# Shaping a minibinder to a mung bean lipid-transfer protein

A glycine near the amino terminus of non-specific lipid-transfer protein 1, from Vigna radiata var. radiata, leaves a patch of helical backbone uncovered by any side chain. Glutamines flank it, and alanines, an isoleucine and a valine form a nonpolar surface nearby. This is the target site for an 86-residue minibinder.

Target sequence: MTCGQVQGNLAQCIGFLQKGGVVPPSCCTGVKNILNSSRTTADRRAVCSCLKAAAGAVRGINPNNAEALPGKCGVNIPYKISTSTNCNSIN

Starting binder: SNKTRAEIRRLIDKALDDIQEGIAQAGAEGVDEVLPQLFLMRIKMIGVEDPELIAELKKRFERRMEKFLREHRARKAAIASGLENQ

Here is the predicted structure of the unmutated complex.
Amino acid sequence: MTCGQVQGNLAQCIGFLQKGGVVPPSCCTGVKNILNSSRTTADRRAVCSCLKAAAGAVRGINPNNAEALPGKCGVNIPYKISTSTNCNSIN
Amino acid sequence: SNKTRAEIRRLIDKALDDIQEGIAQAGAEGVDEVLPQLFLMRIKMIGVEDPELIAELKKRFERRMEKFLREHRARKAAIASGLENQ
């Protein structure tokens, strides 16, 4: 999955990430699509790098909402998405 | 970066194709409000700094994305109507 595809899958998450509230079903579908396409350590690190770049470019992301999003979608993601995430530490 | 204008346009077109595929995969609607953020992210990642080129690419991105989103909404509406008949 390319970084453009990641961005497209998460497009409807941006409102929740900025303002909180209800997570749209399409946002959770996008999160699950990304998770299901990330089979190797290299896949997961590439997605991490993409999300780190996105976090720096999209204004007003609330870090607490970013941390809460996987749980609200019923998935477990063992790392945080922020501009400070060390993507090389992800296995 | 020292990328040519032609290479930068190619990268933006590829990004548009990939973003559109991702929107379709998620079944997302109402993404019009986040188009500026999606564009700025791609410009930052490619490293485009020329303001005239950025303005050209923004218009291209917006035009192609608006067309896609109209068609995407129409496809989703048709599928939802068809599913009710099963």
């Amino acid at each position: 999955m390319t970084c453009g595809q990641v961005q497209g899958n998460l497009a409807q998450c941006i409102g929740f990430l900025q303002k909180g509230g209800v997570v749209p079903p399409s946002c959770c579908t996008g999160v699950k699509n990304i998770l299901n396409s990330s089979r190797t350590t290299a896949d997961r690190r590439a997605v991490c790098s993409c999300l780190k770049a996105a976090a720096g470019a999209v204004r007003g992301i609330n870090p607490n909402n970013a941390e809460a999003l996987p749980g609200k979608c019923g998935v477990n993601i063992p790392y945080k998405i922020s501009t400070s995430t060390n993507c090389n530490s992800i296995n | 970066s020292n990328k040519t204008r032609a290479e930068i346009r190619r990268l933006i077109d590829k990004a548009l194709d990939d973003i559109q595929e991702g929107i379709a995969q998620a079944g997302a609607e109402g993404v019009d409000e986040v188009l500026p953020q999606l564009f700025l992210m791609r410009i930052k990642m490619i490293g485009v700094e020329d303001p005239e080129l950025i303005a050209e690419l923004k218009k291209r991105f917006e035009r192609r994305m608006e067309k896609f989103l109209r068609e995407h909404r129409a496809r989703k509406a048709a599928i939802a109507s068809g599913l009710e008949n099963q």

All structures and outcomes here come from computation, with no affinity measured. Each mutant is built on the best design so far and compared with it. Residues belong to the binder unless labelled as the target's.

## The first helix and its loop

The first mutant combines D18Q and I19T. D18 hydrogen-bonds to target T2 and rests against target G4 and Q5, while I19 covers target G4, the exposed glycine. The predicted consequence is that binding worsens. Q18 keeps the hydrogen bond but leaves target Q5, and T19 hydrogen-bonds to target Q7 and the backbone of target G4. These polar contacts may not repay the lost packing, though either mutation could be responsible.

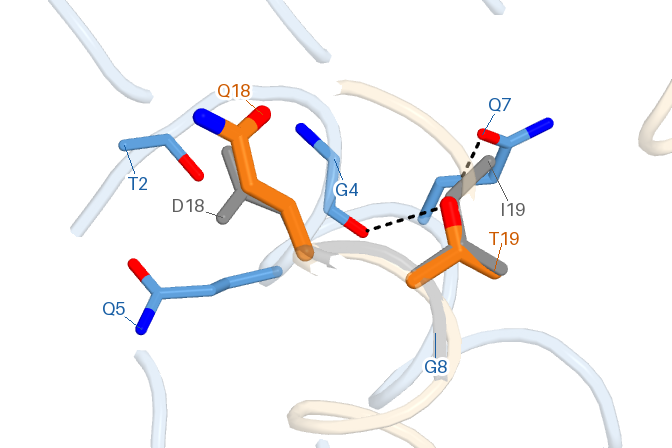
D18Q and I19T near target T2, G4, Q5 and Q7, with old side chains gray, new ones orange and target residues blue. Each close-up shows one of several predicted models, with close polar atoms joined by dashes; the description keeps to bonds found in a majority of the models.

Next come I19Y, over target G4, and G30Y, at a loop glycine that grazes target Q12. The computed result is parity with the starting design, which is retained. Y19 still covers target G4 and hydrogen-bonds to target Q7. Y30 reaches target P24 and forms a backbone hydrogen bond with target Q12, which loses its contacts with E29 and V31. Gains and losses may cancel.

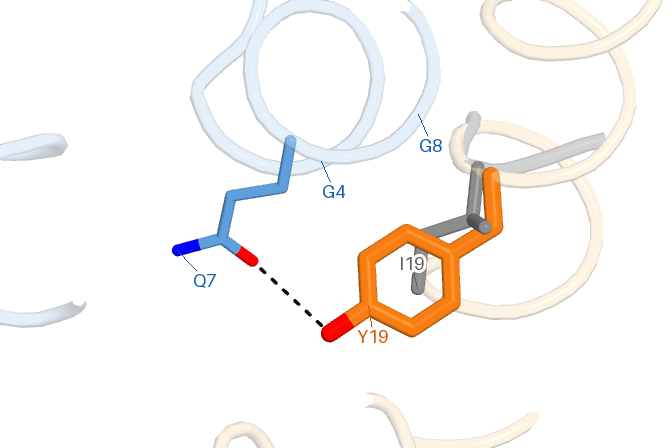
I19Y beside target G4, Q7 and G8.

## Along the second helix

K44 has no steady partner, whereas M45 lies against target C3 and A53. The pair K44Y and M45Y merits a look because, in the model, it probably impairs binding. Y44 meets target A53, G56 and A57, but Y45 retains only target C3. Two adjacent rings may fit less easily than flexible chains.

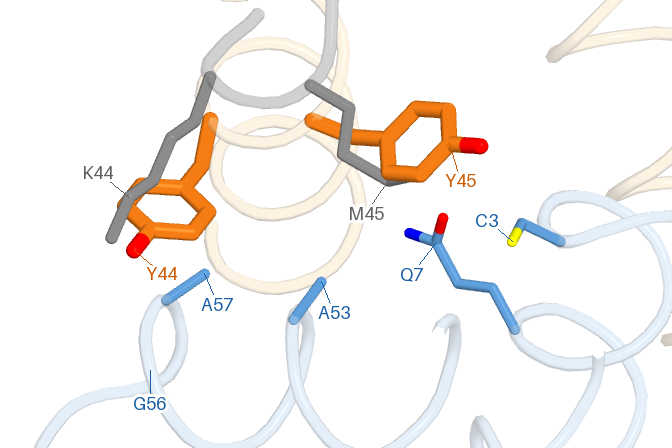
K44Y and M45Y facing target C3, A53, G56 and A57.

K44N changes the unengaged lysine alone. Once it is made, the predicted interaction is preserved at about the same level, so lysine stays. N44 touches target A57, apparently too modest a gain to matter.

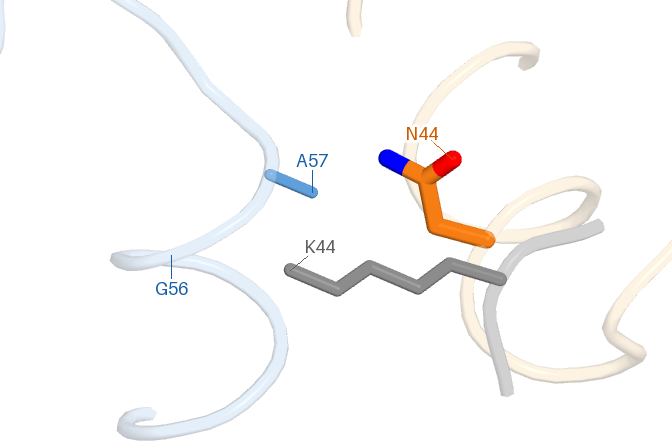
K44N beside target G56 and A57.

M41I replaces a methionine resting on target A54 and A57. Here predicted binding improves slightly, and the mutation is carried forward. I41 keeps both partners and adds target Q7 and V58, while I19 and L38 also engage target Q7. A compact, branched side chain may let the helix settle closer to this surface.

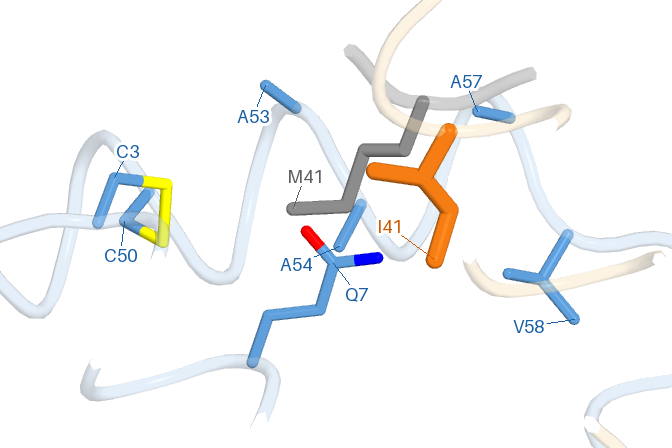
M41I among target Q7, A54, A57 and V58.

Q37 contacts target V58, and L40 only brushes target A57. Together, Q37I and L40Q are slightly favorable for modelled binding, and both are kept. I37 spans target I14 and V58, while Q40 finds no lasting partner. Extra nonpolar packing is a plausible cause, although neither mutation is tested alone.

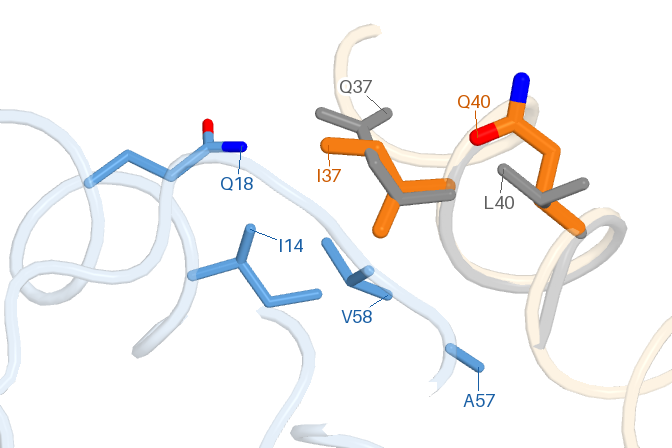
Q37I and L40Q near target I14, A57 and V58.

## Where the two helices meet the target

I19G removes the side chain now lying across target G4 and Q7. The consequence is that predicted binding worsens greatly. G19 hardly reaches the target, and V31 and V34 lose packing farther along the interface. Glycine opposite glycine probably leaves a gap that unsettles the whole fit.

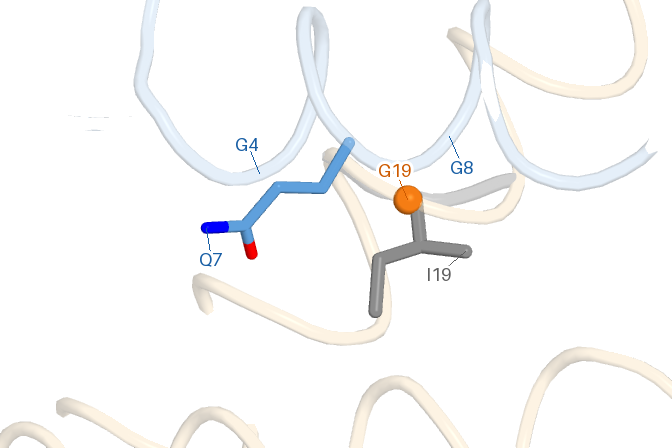
I19G opposite target G4, Q7 and G8.

K44H replaces a lysine that now touches target A57 and sits near the like charge of target R59. The computed result is a slight gain over the best design so far, and histidine is adopted. H44 keeps the alanine contact and, being mostly uncharged, may ease repulsion. Because K44N is neutral in the earlier background, charge removal is at most a partial explanation.

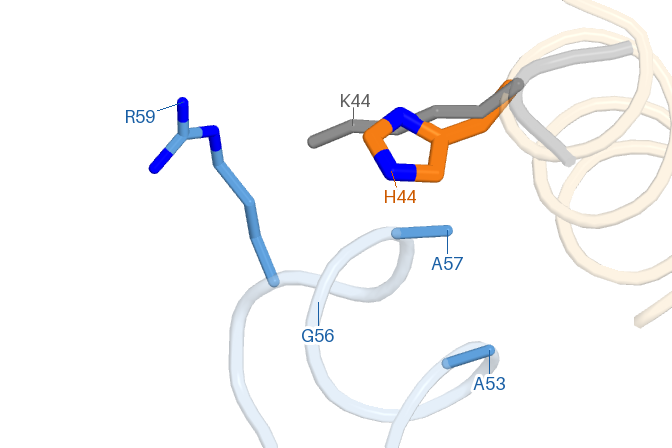
K44H near target A53, A57 and R59.

I19S puts a small polar residue where isoleucine covers target G4 and Q7. It deserves attention because it is predicted to impair binding severely. S19 hydrogen-bonds to the backbone of target G4, but V34 leaves target I14 and L38 leaves target Q7 and A11. As with threonine, a hydrogen bond seems a poor substitute for bulk.

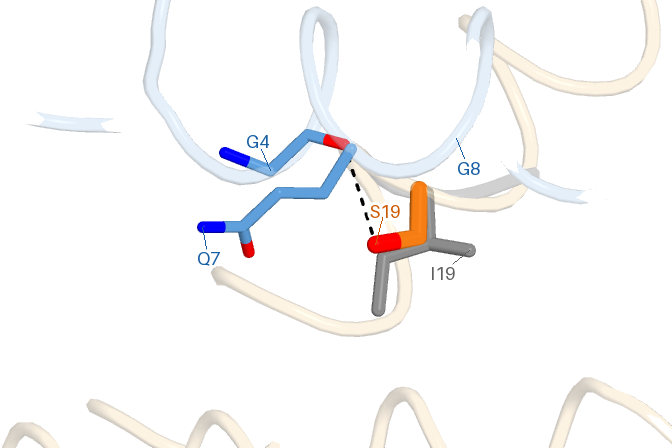
I19S opposite target G4, Q7 and G8.

I41M restores methionine where isoleucine contacts target Q7, A54, A57 and V58. Once it is made, the modelled interaction is undermined. M41 reaches the same residues, but I19 and L38 lose their hold on target Q7. This suggests that isoleucine helps to seat other parts of the binder.

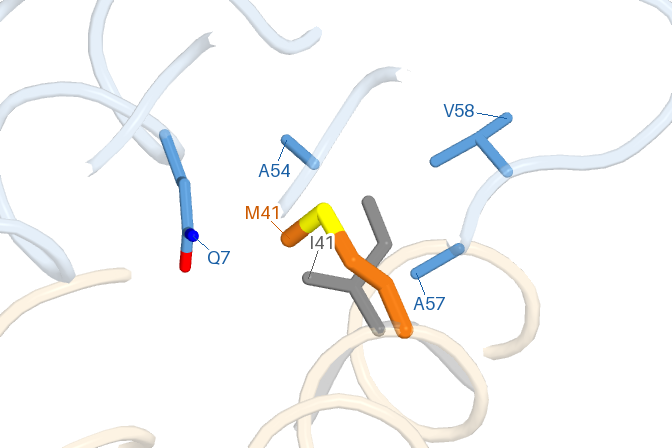
I41M among target Q7, A54, A57 and V58.

I41Y presents an aromatic ring to those same partners. In this case predicted binding suffers, and isoleucine remains. Y41 keeps the contacts, yet I37 parts from target V58 and M45 from target C3. The larger ring may prop the helix away on both sides.

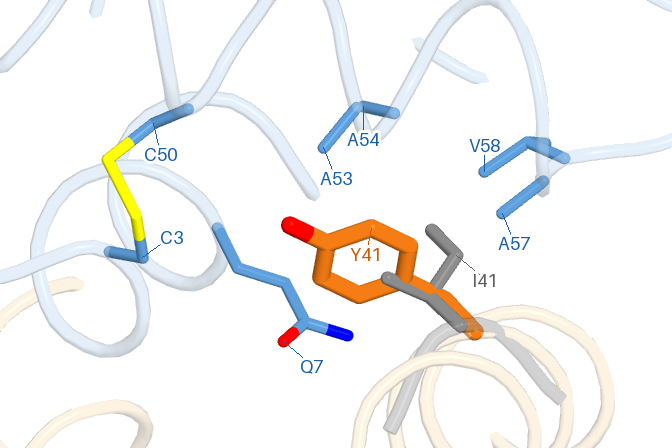
I41Y with target C3, Q7, A54, A57 and V58.

## The polar flank and the connecting loop

E21 hydrogen-bonds to target Q5, and R42 leans on target Q7. The combination of E21H and R42L is neutral for predicted binding and is set aside. H21 touches target Q5 without the hydrogen bond, and L42 scarcely reaches target Q7. Neither original side chain appears essential.

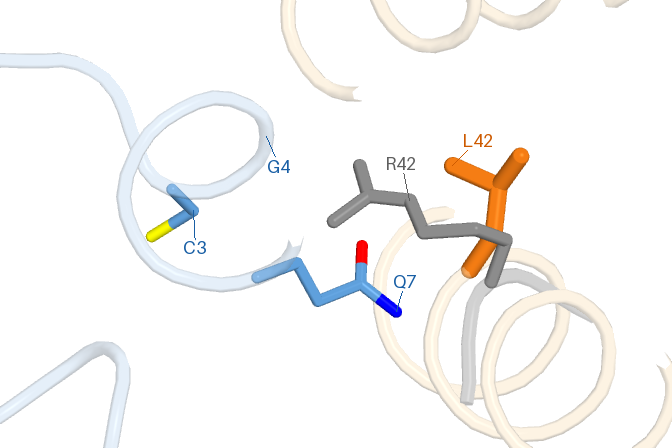
R42L near target C3, G4 and Q7.

A26L and E29F enlarge residues that sit against target N9 and P24, respectively. The consequence for computed binding is a large loss. The model cannot place this binder reliably, so there are no new contacts to interpret. Crowding at the turn is possible, but cannot be assigned to either mutation.

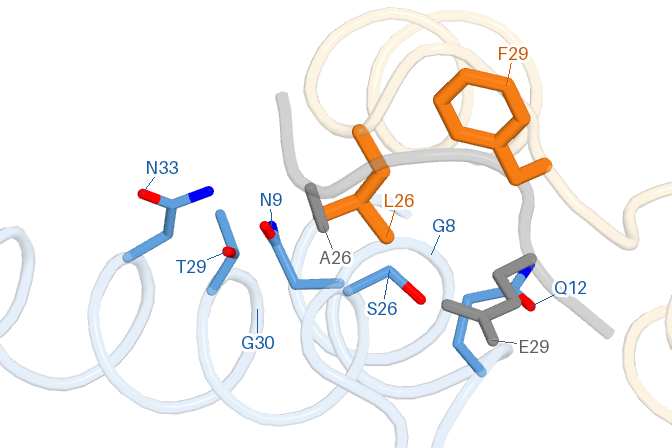
A26L and E29F with target N9, Q12, S26 and N33.

A26S adds only a hydroxyl to the alanine facing target N9. The predicted result is parity with the best design so far, and alanine stays. Serine maintains that contact, suggesting that this position tolerates some polarity in a small residue.

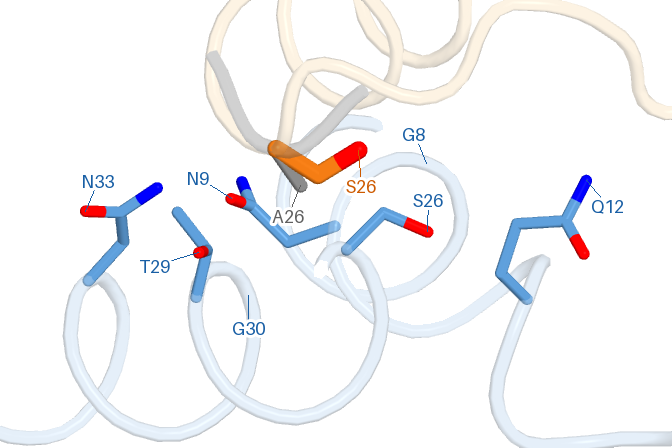
A26S with target N9, Q12, T29 and N33.

G27 makes a backbone hydrogen bond with target Q12, while M45 rests on target C3 and A53. The mutant pairing G27N with M45W is worth examining because it impairs modelled binding. N27 loses the hydrogen bond, whereas W45 keeps both partners and adds target C50. The loop may need glycine's flexibility, or the tryptophan may be too bulky.

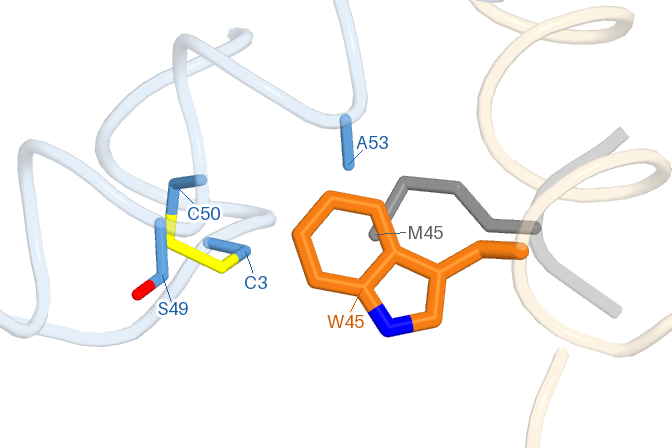
M45W against target C3, C50 and A53.

E21Q and R42N put neutral amides in place of the glutamate bonded to target Q5 and the arginine lying against target Q7. Once they are made, the predicted interaction is slightly strengthened, and both are carried forward. Q21 retains its hydrogen bond and N42 forms one to target Q7, although L38 and I41 lose contact with that glutamine. Amides both donate and accept hydrogen bonds, which may suit these glutamine partners.

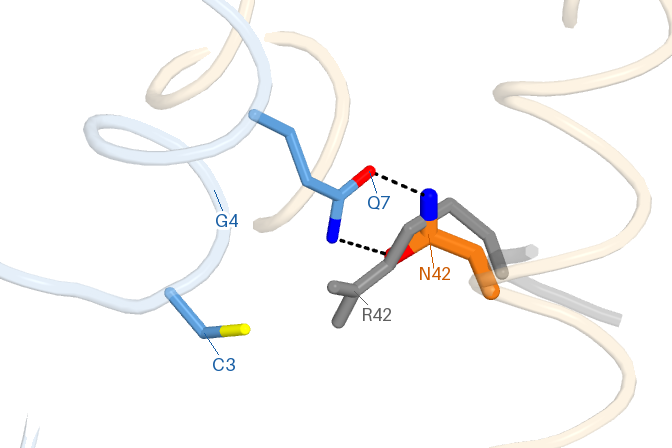
R42N near target C3, G4 and Q7.

## The rim and its surroundings

E29D shortens the residue touching target P24, and I37P replaces the one spanning target I14 and V58. With this pair, computed binding suffers. P37 keeps both partners, but D29 leaves target P24, and backbone hydrogen bonds from I23 to target G8 and from G27 to target Q12 disappear. Proline may distort the second helix, though its effect is not isolated.

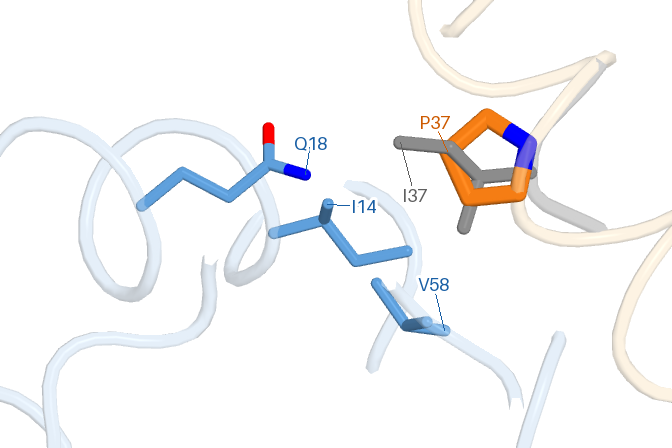
I37P beside target I14, Q18 and V58.

Neither K59, in the third helix, nor E84, near the chain's end, has steady contact with the target. K59P with E84P is neutral for predicted binding and is not kept. Both prolines also stay off the interface, which probably explains the result but says little about their cost to folding.

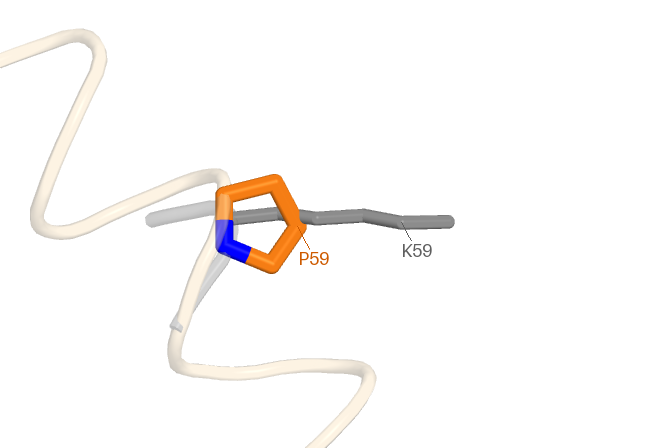
K59P, with no target residue close enough to be drawn.

E29A trims the glutamate on target P24, and Q40E adds charge to a residue skimming target A57. The predicted consequence is that binding holds, and neither is adopted. A29 only grazes target Q12 and S26, and E40 remains marginal, so both positions seem to contribute little.

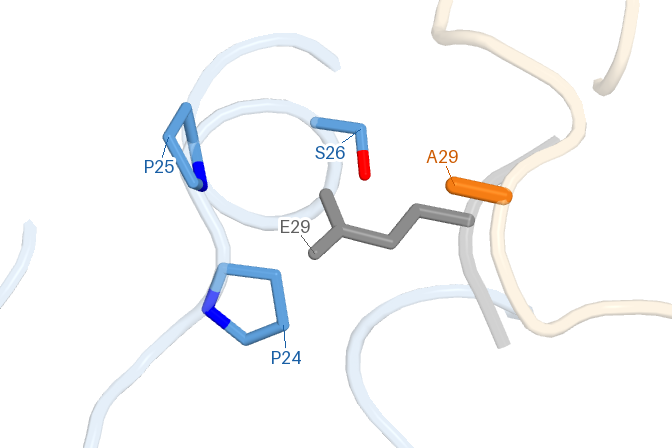
E29A near target P24, P25 and S26.

## The whole interface

The best design overall carries E21Q, Q37I, L40Q, M41I, R42N and K44H. Its slight gains add up to far better predicted binding than the start, with a confidently modelled interface.

Final binder: SNKTRAEIRRLIDKALDDIQQGIAQAGAEGVDEVLPILFQINIHMIGVEDPELIAELKKRFERRMEKFLREHRARKAAIASGLENQ

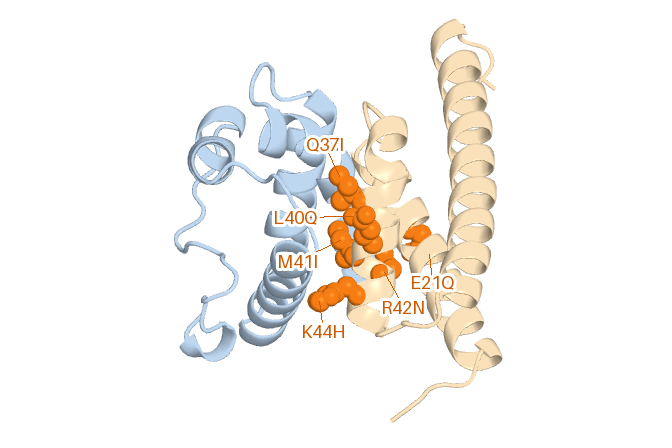
The final complex, with the target pale blue, the binder pale orange and side chains that differ from the start as orange spheres.

The predictions favor a substantial, largely nonpolar side chain at position 19 to cover target G4 and Q7. On the second helix they favor isoleucine at 41 against target A54 and V58 and, on the evidence of paired mutations, isoleucine at 37 across target I14 and V58 and methionine at 45 on target C3 and A53. Histidine is slightly preferred to lysine at 44.

Around this core, the favored design makes hydrogen bonds from D18, Q21, Q25 and N42 to target T2, Q5, N9 and Q7, respectively, and keeps small residues at 26 and 27. The predictions argue most clearly against glycine or serine at 19 and methionine or tyrosine at 41. Less certainly, since these changes come in pairs, they discourage large rings at 45, proline at 37, and bulky residues at both 26 and 29.